The starting design is a 92-residue minibinder that rests its third and fourth helices, an early loop and its C-terminal end against the target, a phosphotyrosine protein phosphatase I domain-containing protein.

Target sequence: MNILFVCRGNIGRSVMAEYLFNTLTEGKYAVQSAGTKLSGPEQPLRELSLAESVILCMKEEGLDVSEHKRTQLRPEMVEHADKIIVMAEPETIPRYLSQSNKMTYWNVPDVGVSPTLEGDRNIRDQIKSLVQDLVKMNSL

Starting design: SPEYLADFEDPEELEEILRRIVRVLERSPIESEIKREIIEKIKRILRGEEPPDEIEEALVQIAKLLDKLGMDDNPELNELKEELFKILRRNI

The two are predicted to dock like this:
Amino acid sequence: MNILFVCRGNIGRSVMAEYLFNTLTEGKYAVQSAGTKLSGPEQPLRELSLAESVILCMKEEGLDVSEHKRTQLRPEMVEHADKIIVMAEPETIPRYLSQSNKMTYWNVPDVGVSPTLEGDRNIRDQIKSLVQDLVKMNSL
Amino acid sequence: SPEYLADFEDPEELEEILRRIVRVLERSPIESEIKREIIEKIKRILRGEEPPDEIEEALVQIAKLLDKLGMDDNPELNELKEELFKILRRNI
């Protein structure tokens, strides 16, 4: 089973979901993440000042996301996925994804106003709960 | 319409924030290298002189320089810094 997590920028929400899912399932399933509309080039999070608090809050879970390469969503990723979880704002979702019968939407808000570690912790914890439910519900 | 900012969620709002930061800094009687650097970085972006792949990082550096400059008794500048962070975080 190949699962794809999608948010807007592929720095926060979808990266958190990917890494939490992968560790909870002990790497048994193919999992990826991507963003619907990146605000800069595809590169590792360790090179993005915008990712600093996400990296720190994920370290609190024992997870190192610093080498994750933020990735622009492409049609072939949708074609190859078995299940797609979308957390991106609806207006950023491309037609090839919004028309897919594989899509499930998670209403997880952005990381908030100030780039605070507390804000990122709150989103992480919400996503962790959703990932736990996803794994339980699908007997993974 | 600020095409150089099109990849950001609120490109018109972001452009206005940048222009307001420049106006506030230019009215300040205080001279500093940090102030001049912020103004120059913003003006490069507004003139379309910043390479497209470097705009995101340049904006984050402007926000960090605003932090380093300090907020004296200028509540407008502090508000503009917070608005800039808000917009940058919306793209995560």
């Amino acid at each position: 089973m190949n699962i794809l997590f999608v948010c807007r920028g592929n720095i926060g929400r979808s990266v958190m979901a990917e890494y939490l899912f992968n560790t909870l399932t002990e790497g048994k399933y193919a999992v990826q993440s991507a963003g619907t509309k990146l605000s800069g080039p595809e590169q590792p999070l360790r090179e993005l000042s915008l990712a600093e608090s996400v990296i720190l809050c994920m370290k609190e879970e024992g997870l190192d996301v610093s080498e994750h390469k933020r990735t622009q969503l492409r049609p072939e990723m949708v074609e190859h996925a078995d299940k797609i979880i979308v957390m991106a704002e609806p207006e950023t979702i491309p037609r090839y994804l919004s028309q897919s019968n594989k899509m499930t939407y998670w209403n997880v808000p952005d990381v908030g106003v100030s780039p605070t570690l507390e804000g990122d912790r709150n989103i992480r914890d919400q996503i962790k709960s959703l990932v736990q439910d996803l794994v339980k519900m699908n007997s993974l | 319409s600020p095409e150089y900012l099109a990849d950001f969620e609120d490109p018109e709002e972001l452009e206005e924030i940048l222009r307001r930061i420049v106006r506030v800094l230019e009215r300040s009687p205080i001279e500093s290298e940090i102030k001049r650097e912020i103004i120059e970085k913003i003006k490069r972006i507004l003139r379309g002189e910043e390479p497209p792949d470097e705009i995101e990082e340049a904006l984050v550096q402007i926000a960090k320089l605003l932090d380093k400059l300090g907020m004296d008794d200028n509540p407008e500048l502090n508000e503009l810094k917070e608005e800039l962070f808000k917009i940058l975080r919306r793209n995560i």

Helix 3 lies against target Ser39, Ser49 and Leu50, while helix 4 follows the target loop from Val113 to Pro115. The binder's last residue, Ile92, forms backbone hydrogen bonds with target Asn10 and Ile11. Every structure and change in binding described here is computed rather than measured.

## Candidate 1

Q: What does Glu56Leu, in helix 3, do to the starting design?

A: It is predicted to diminish binding sharply. Glu56 hydrogen-bonds to target Ser39, rests against Leu50 and forms a salt bridge with Arg70. Leucine can make neither polar link, which may be why the binder cannot be placed reliably. The start remains the working design.

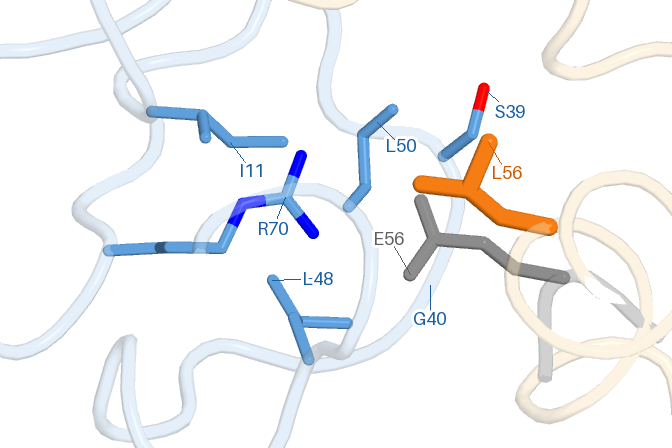
Glu56Leu near target Ser39, Leu50 and Arg70, with the old side chain gray, the new one orange and target residues blue. Each close-up shows one of several predicted models, with close polar atoms joined by dashes; a bond that most other predictions lack is treated as absent in the text.

## Candidate 2

Q: How does Leu88Phe, in helix 4, fare?

A: By the model, this candidate is far less likely to bind. Leu88 only grazes target Leu50, yet with phenylalanine no convincing complex emerges. So slight a contact does not explain the loss.

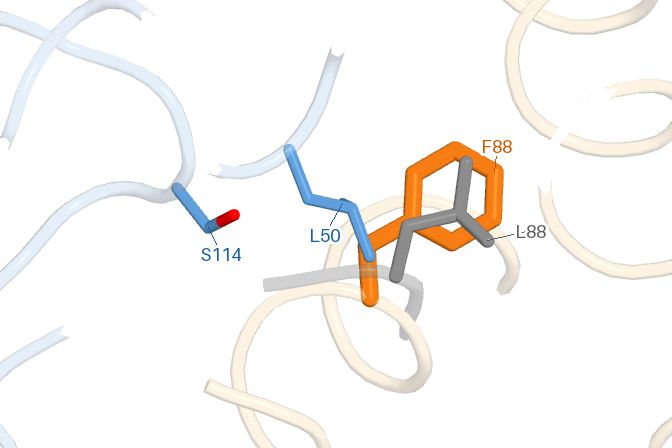
Leu88Phe beside target Leu50 and Ser114.

## Candidate 3

Q: What follows from Lys64Ala + Lys86Glu, in helices 3 and 4?

A: The pair is predicted to diminish binding greatly. Lys64 had a salt bridge with target Glu52, and Lys86 lay against target Val113; now the binder's placement is uncertain. The shift toward negative charge may matter, but neither swap can be blamed alone.

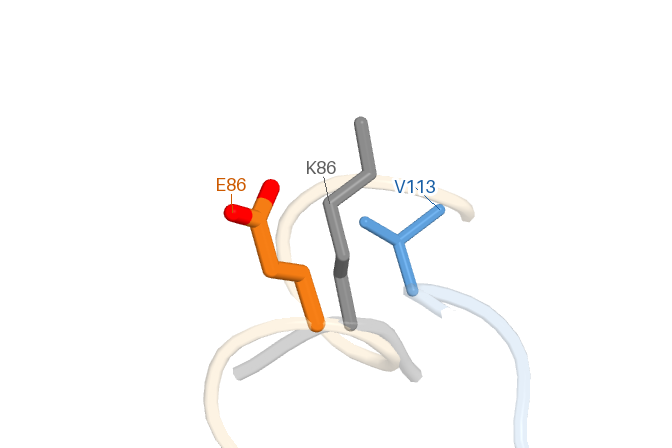
Lys86Glu beside target Val113.

## Candidate 4

Q: What about Glu56Ile, a branched side chain in helix 3?

A: It leaves the design much less likely to bind, by the model, with no dependable placement. Isoleucine, like leucine, cannot keep the bonds to target Ser39 and Arg70, suggesting that hydrophobic contact alone is insufficient here.

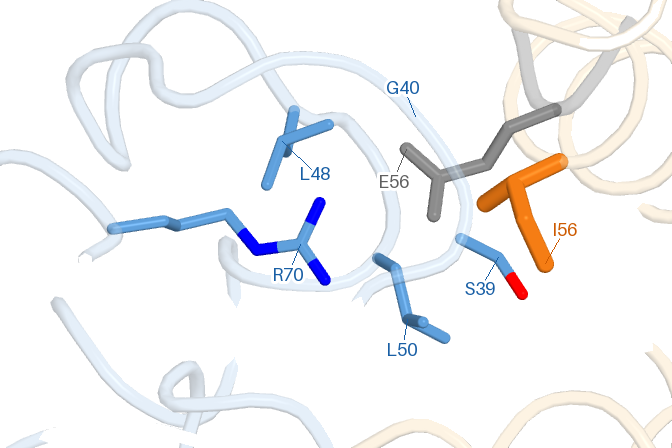
Glu56Ile among target Ser39, Leu50 and Arg70.

## Candidate 5

Q: What comes of Asp7Gln + Lys86Leu, in the early loop and helix 4?

A: Predicted binding is about unchanged. Gln7 settles against target Ser39, which aspartate only brushed, and Leu86 keeps the contact with target Val113 while adding Gly112. Position 86 apparently need not be positive. Neither swap is kept.

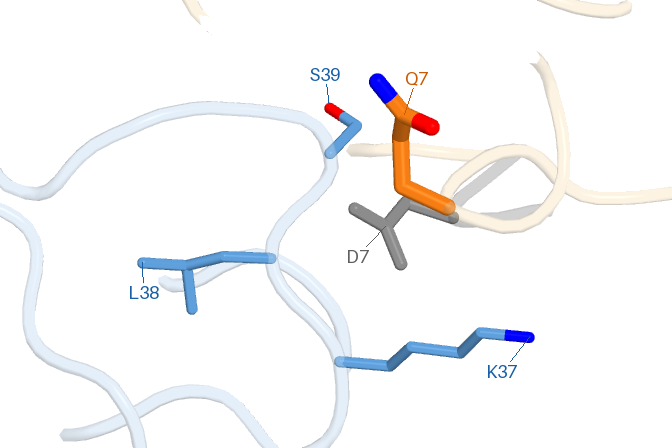
Asp7Gln near target Lys37, Leu38 and Ser39.

## Candidate 6

Q: How does the binder respond to Ile92Gln at its C-terminus?

A: The swap is predicted to diminish binding severely, and no reliable complex is found. Besides its backbone bonds, Ile92 nestles against target Ile11 and Leu50. A polar amide is probably a poor partner for these hydrophobic side chains.

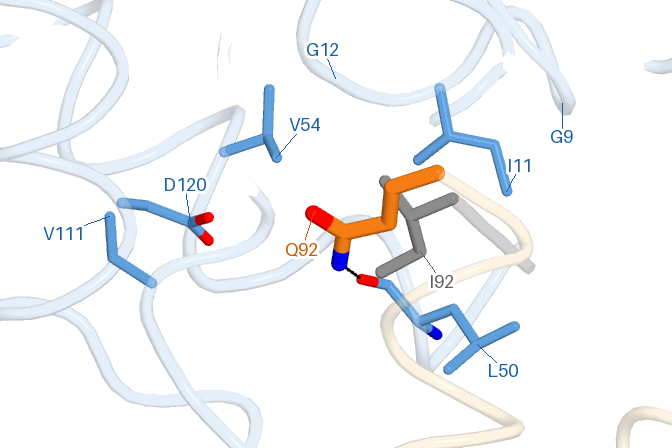
Ile92Gln among target Ile11, Leu50 and Val54.

## Candidate 7

Q: What is the effect of Lys86Arg + Ile92Leu, in helix 4 and at the terminus?

A: This candidate is less likely to bind, by the model. Arg86 still touches target Val113. Leu92 still meets target Ile11 and Leu50, but its backbone bonds move from Asn10 and Ile11 to Ile11 and Gly12. Side-chain shape may set how the terminus sits, though either swap could be responsible.

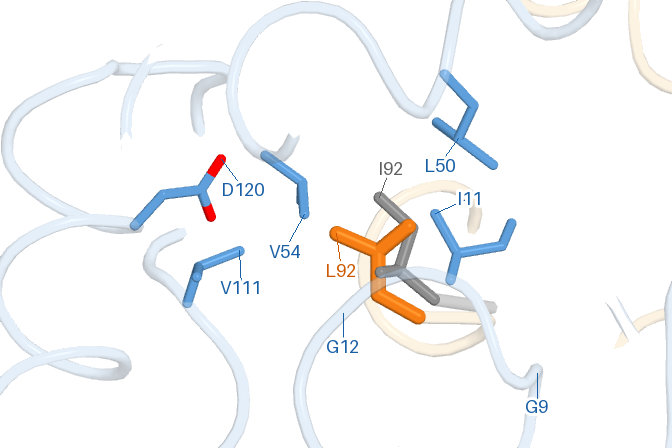
Ile92Leu with target Ile11, Gly12 and Leu50.

## Candidate 8

Q: Where does Glu82Lys + Arg89Lys, both in helix 4, leave the design?

A: Predicted binding stays roughly level, and the pair is not retained. Lys82 gives up the hydrogen bond to target Ser114, which therefore seems dispensable. Lys89 preserves arginine's contact with target Pro115 and its salt bridge to Asp120, so either positive residue may serve.

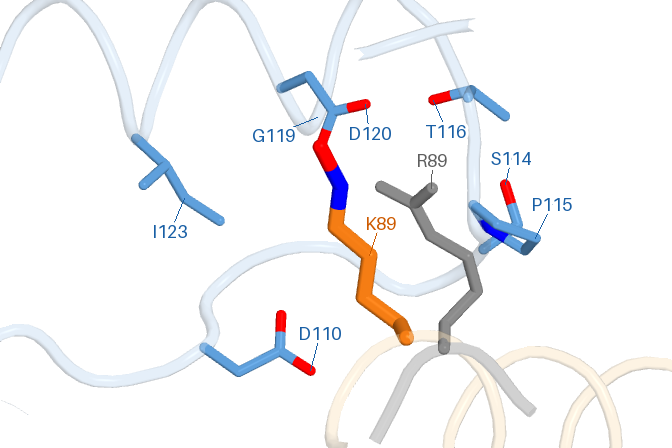
Arg89Lys near target Pro115 and Asp120.

## Candidate 9

Q: What happens with Lys64Phe + Lys86Arg, in helices 3 and 4?

A: Together they are predicted to diminish binding steeply. Phenylalanine cannot keep the salt bridge to target Glu52, and arginine alters the side chain facing target Val113. The ring might crowd its surroundings, but with two swaps and no trustworthy placement, the cause is unresolved.

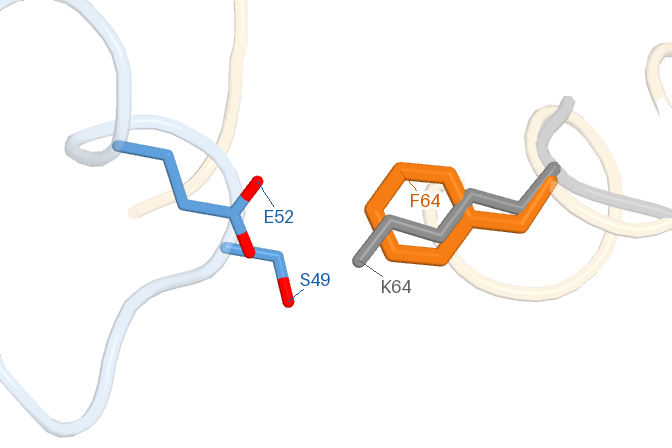
Lys64Phe laid onto the earlier design's pose, beside target Ser49 and Glu52.

## Candidate 10

Q: What does Ile92His do at the end of the chain?

A: The model makes this design far less likely to bind and cannot seat it with confidence. A flat, polar ring presumably fits target Ile11 and Leu50 less well than branched, hydrophobic isoleucine.

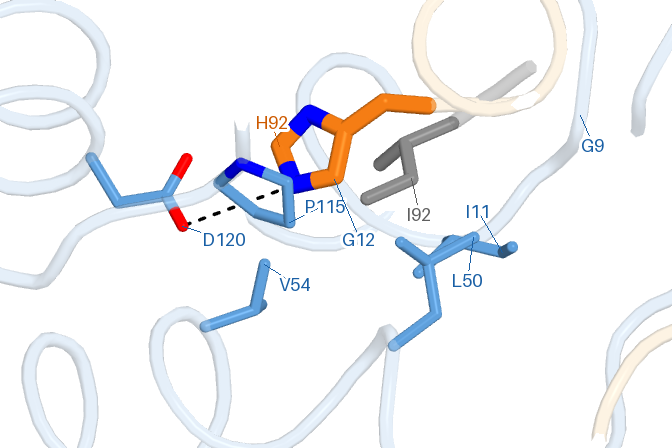
Ile92His among target Ile11, Leu50 and Pro115.

## Candidate 11

Q: How does Glu57Leu, in helix 3, turn out?

A: It is predicted to diminish binding by a wide margin. Glu57 hydrogen-bonds to target Ser49, which a leucine side chain cannot do. Losing that bond may be why no clear bound arrangement appears.

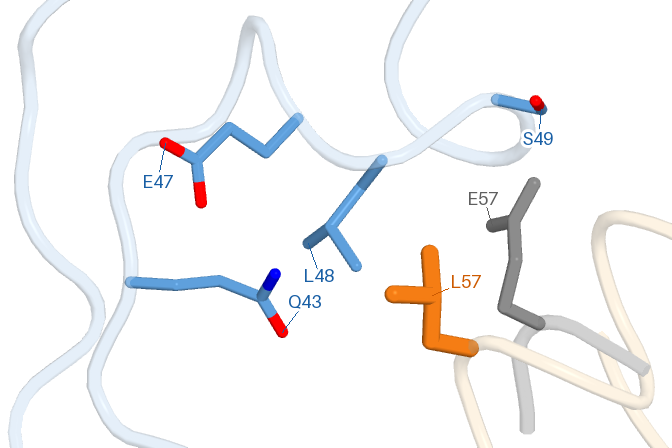
Glu57Leu near target Glu47, Leu48 and Ser49.

## Candidate 12

Q: What results from Asn91Gln, at the end of helix 4?

A: This swap is predicted to boost binding and enters the working design. Gln91 keeps asparagine's contact with target Ser39 and adds a hydrogen bond to Arg8, plausibly because the extra methylene extends the amide's reach. Binder Asp7 also gains a backbone hydrogen bond to that arginine.

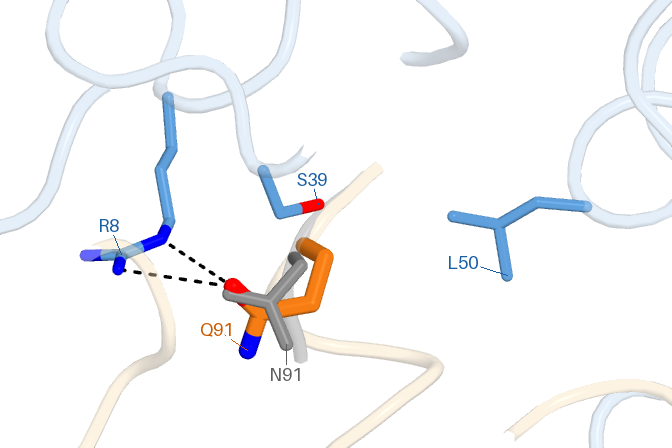
Asn91Gln with target Arg8, Ser39 and Leu50.

## Candidate 13

Q: What if the last two residues change, as Gln91Met + Ile92Arg?

A: The design becomes less likely to bind, by the model. Met91 touches target Arg8 but loses the hydrogen bond and the Ser39 contact. Arg92 still lies against target Ile11 and Leu50 and adds salt bridges to Asp110 and Asp120, while dropping a backbone bond to Gly12. The new bridges apparently do not cover the losses.

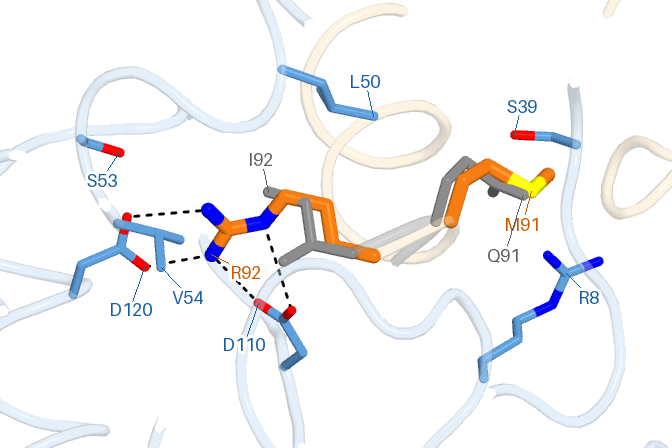
Gln91Met + Ile92Arg among target Arg8, Ser39, Asp110 and Asp120.

## Candidate 14

Q: How does Phe85Trp, in helix 4, compare with the working design?

A: It is more likely to bind, by the model, and is carried forward. Phe85 rested on target Pro115, whereas Trp85 covers Ser114 as well, and binder Lys86 gains a backbone hydrogen bond with target Val113. The broader ring probably seats the helix more snugly against this loop.

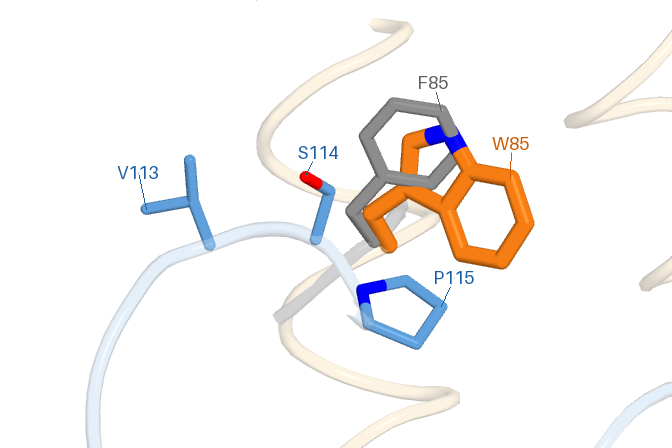
Phe85Trp beside target Val113, Ser114 and Pro115.

## Candidate 15

Q: What does Gln91Arg bring to the end of helix 4?

A: It is predicted to diminish binding heavily. In the working design, Gln91 hydrogen-bonds to target Ser39 and has a backbone bond to Arg70; Arg91 merely leans on Ser39. Binder Phe8 and Glu56 also lose packing against that serine. Although new backbone bonds form to target Arg8 and Gly9, the long, charged side chain seems to unsettle this patch.

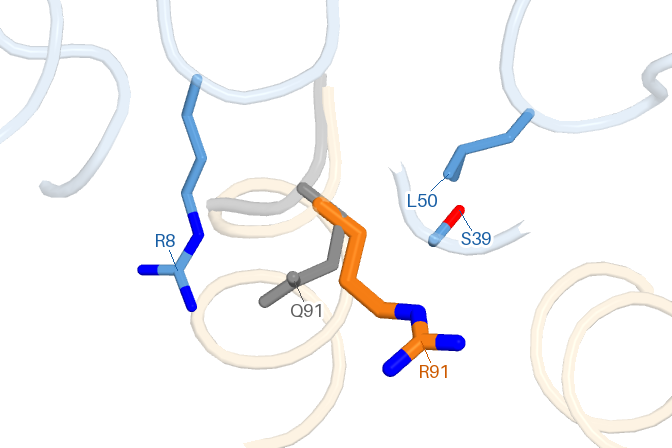
Gln91Arg near target Arg8, Ser39 and Leu50.

## Candidate 16

Q: What is the outcome of Val60Ala + Lys64Phe, a turn apart in helix 3?

A: The pair is predicted to boost binding, and both swaps stay. Ala60 keeps contact with target Leu50 but releases Ser49, while Phe64 trades the salt bridge to target Glu52 for packing against Ser49 and Pro115. Binder Asp67 gains a hydrogen bond to target Ser114 and binder Trp85 reaches Leu50, though some helix 4 contacts lapse.

Alanine may make room for the ring, which would explain the contrast with candidate 9. That candidate also differed at positions 85, 86 and 91, however, so this remains an inference.

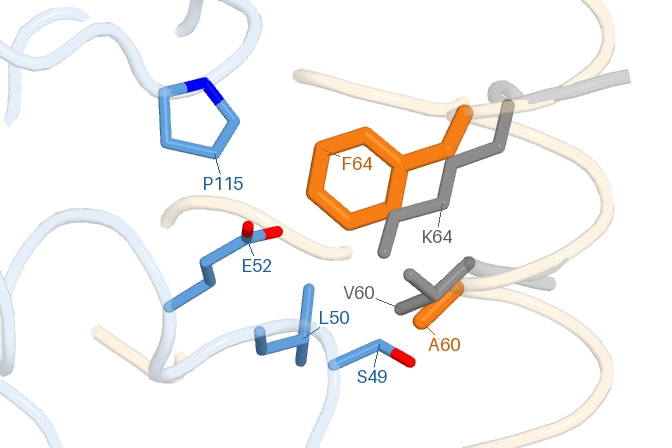
Val60Ala + Lys64Phe with target Ser49, Leu50, Glu52 and Pro115.

## Candidate 17

Q: What do the loop swaps Glu9Asp + Pro29Gly do?

A: They leave predicted binding much as it was and are set aside. Asp9 keeps the salt bridge to target Arg8, adds one to Lys37 and no longer sits close to the like-charged target Glu91. Position 29 has no lasting target contact before or after.

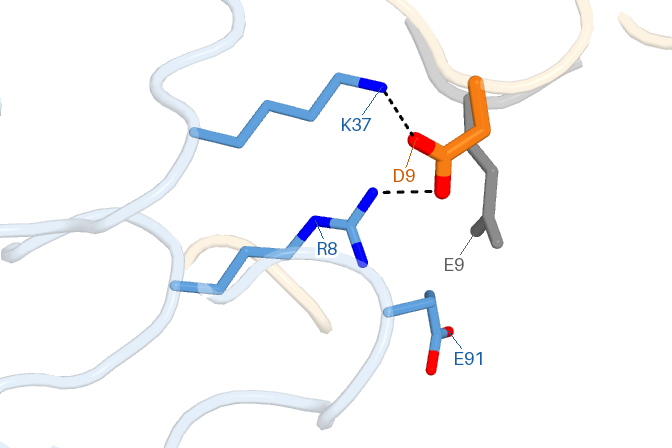
Glu9Asp near target Arg8, Lys37 and Glu91.

## Candidate 18

Q: And Glu9Asp on its own?

A: By the model, it is about as likely to bind as the working design, so Glu9 stays. The same salt bridges to target Arg8 and Lys37 appear, perhaps offset by the loss of glutamate's packing against Arg8. The comparison suggests Pro29Gly mattered little.

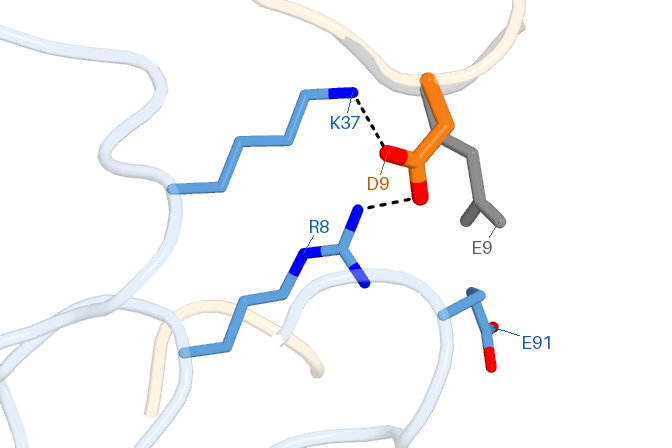
Glu9Asp alone, with target Arg8, Lys37 and Glu91.

## Candidate 19

Q: How does Asp7Glu, in the early loop, perform?

A: Predicted binding holds about steady, and the swap is not adopted. Both acids rest against target Ser39. Added contacts from binder Arg89 to target Pro115 and binder Gln91 to target Gly9 bring no clear benefit.

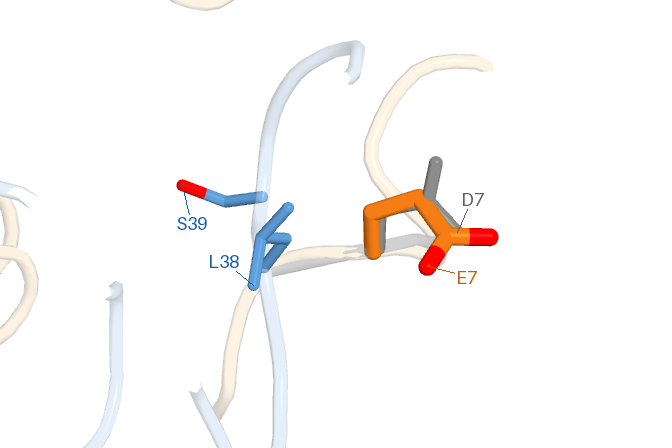
Asp7Glu beside target Leu38 and Ser39.

## The final design

The best design is candidate 16, which carries Val60Ala + Lys64Phe + Phe85Trp + Asn91Gln. By the model, it is far more likely to bind than the start, and its interface is predicted with confidence.

Final sequence: SPEYLADFEDPEELEEILRRIVRVLERSPIESEIKREIIEKIKRILRGEEPPDEIEEALAQIAFLLDKLGMDDNPELNELKEELWKILRRQI

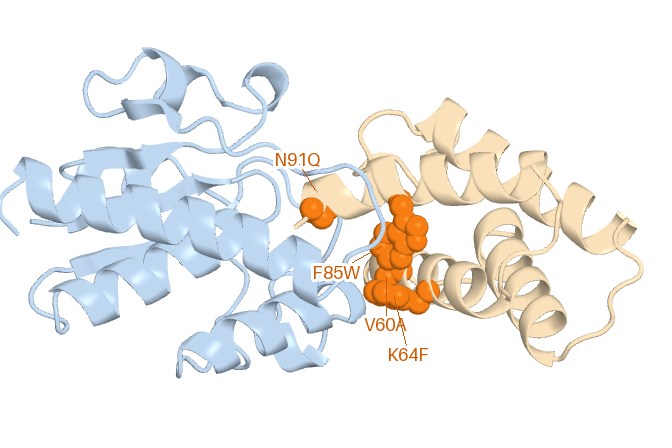
The final complex, with the target pale blue, the binder pale orange and side chains that differ from the start as orange spheres.

## What this target wants

The predictions favor a binder ending in isoleucine at position 92, with its backbone bonded to the target loop around Gly12 and its side chain against target Ile11 and Leu50. Nearby, they favor aromatic packing over target Ser49, Leu50 and Pro115, supplied by tryptophan at 85 and by phenylalanine at 64 paired with alanine at 60.

The polar positions need matching partners: glutamate at 56 for target Ser39 and Arg70, glutamate at 57 for Ser49, and glutamine at 91 for the loop around Ser39. Either arginine or lysine at 89 reaches target Asp120. The swaps tried at binder positions 7, 9, 29 and 82 make little predicted difference.

The predictions argue against leucine or isoleucine at 56, leucine at 57, phenylalanine at 88, arginine at 91, and glutamine or histidine at 92. They also caution against judging a design by its salt bridges: candidates that add them show no predicted gain, while the best design gives one up.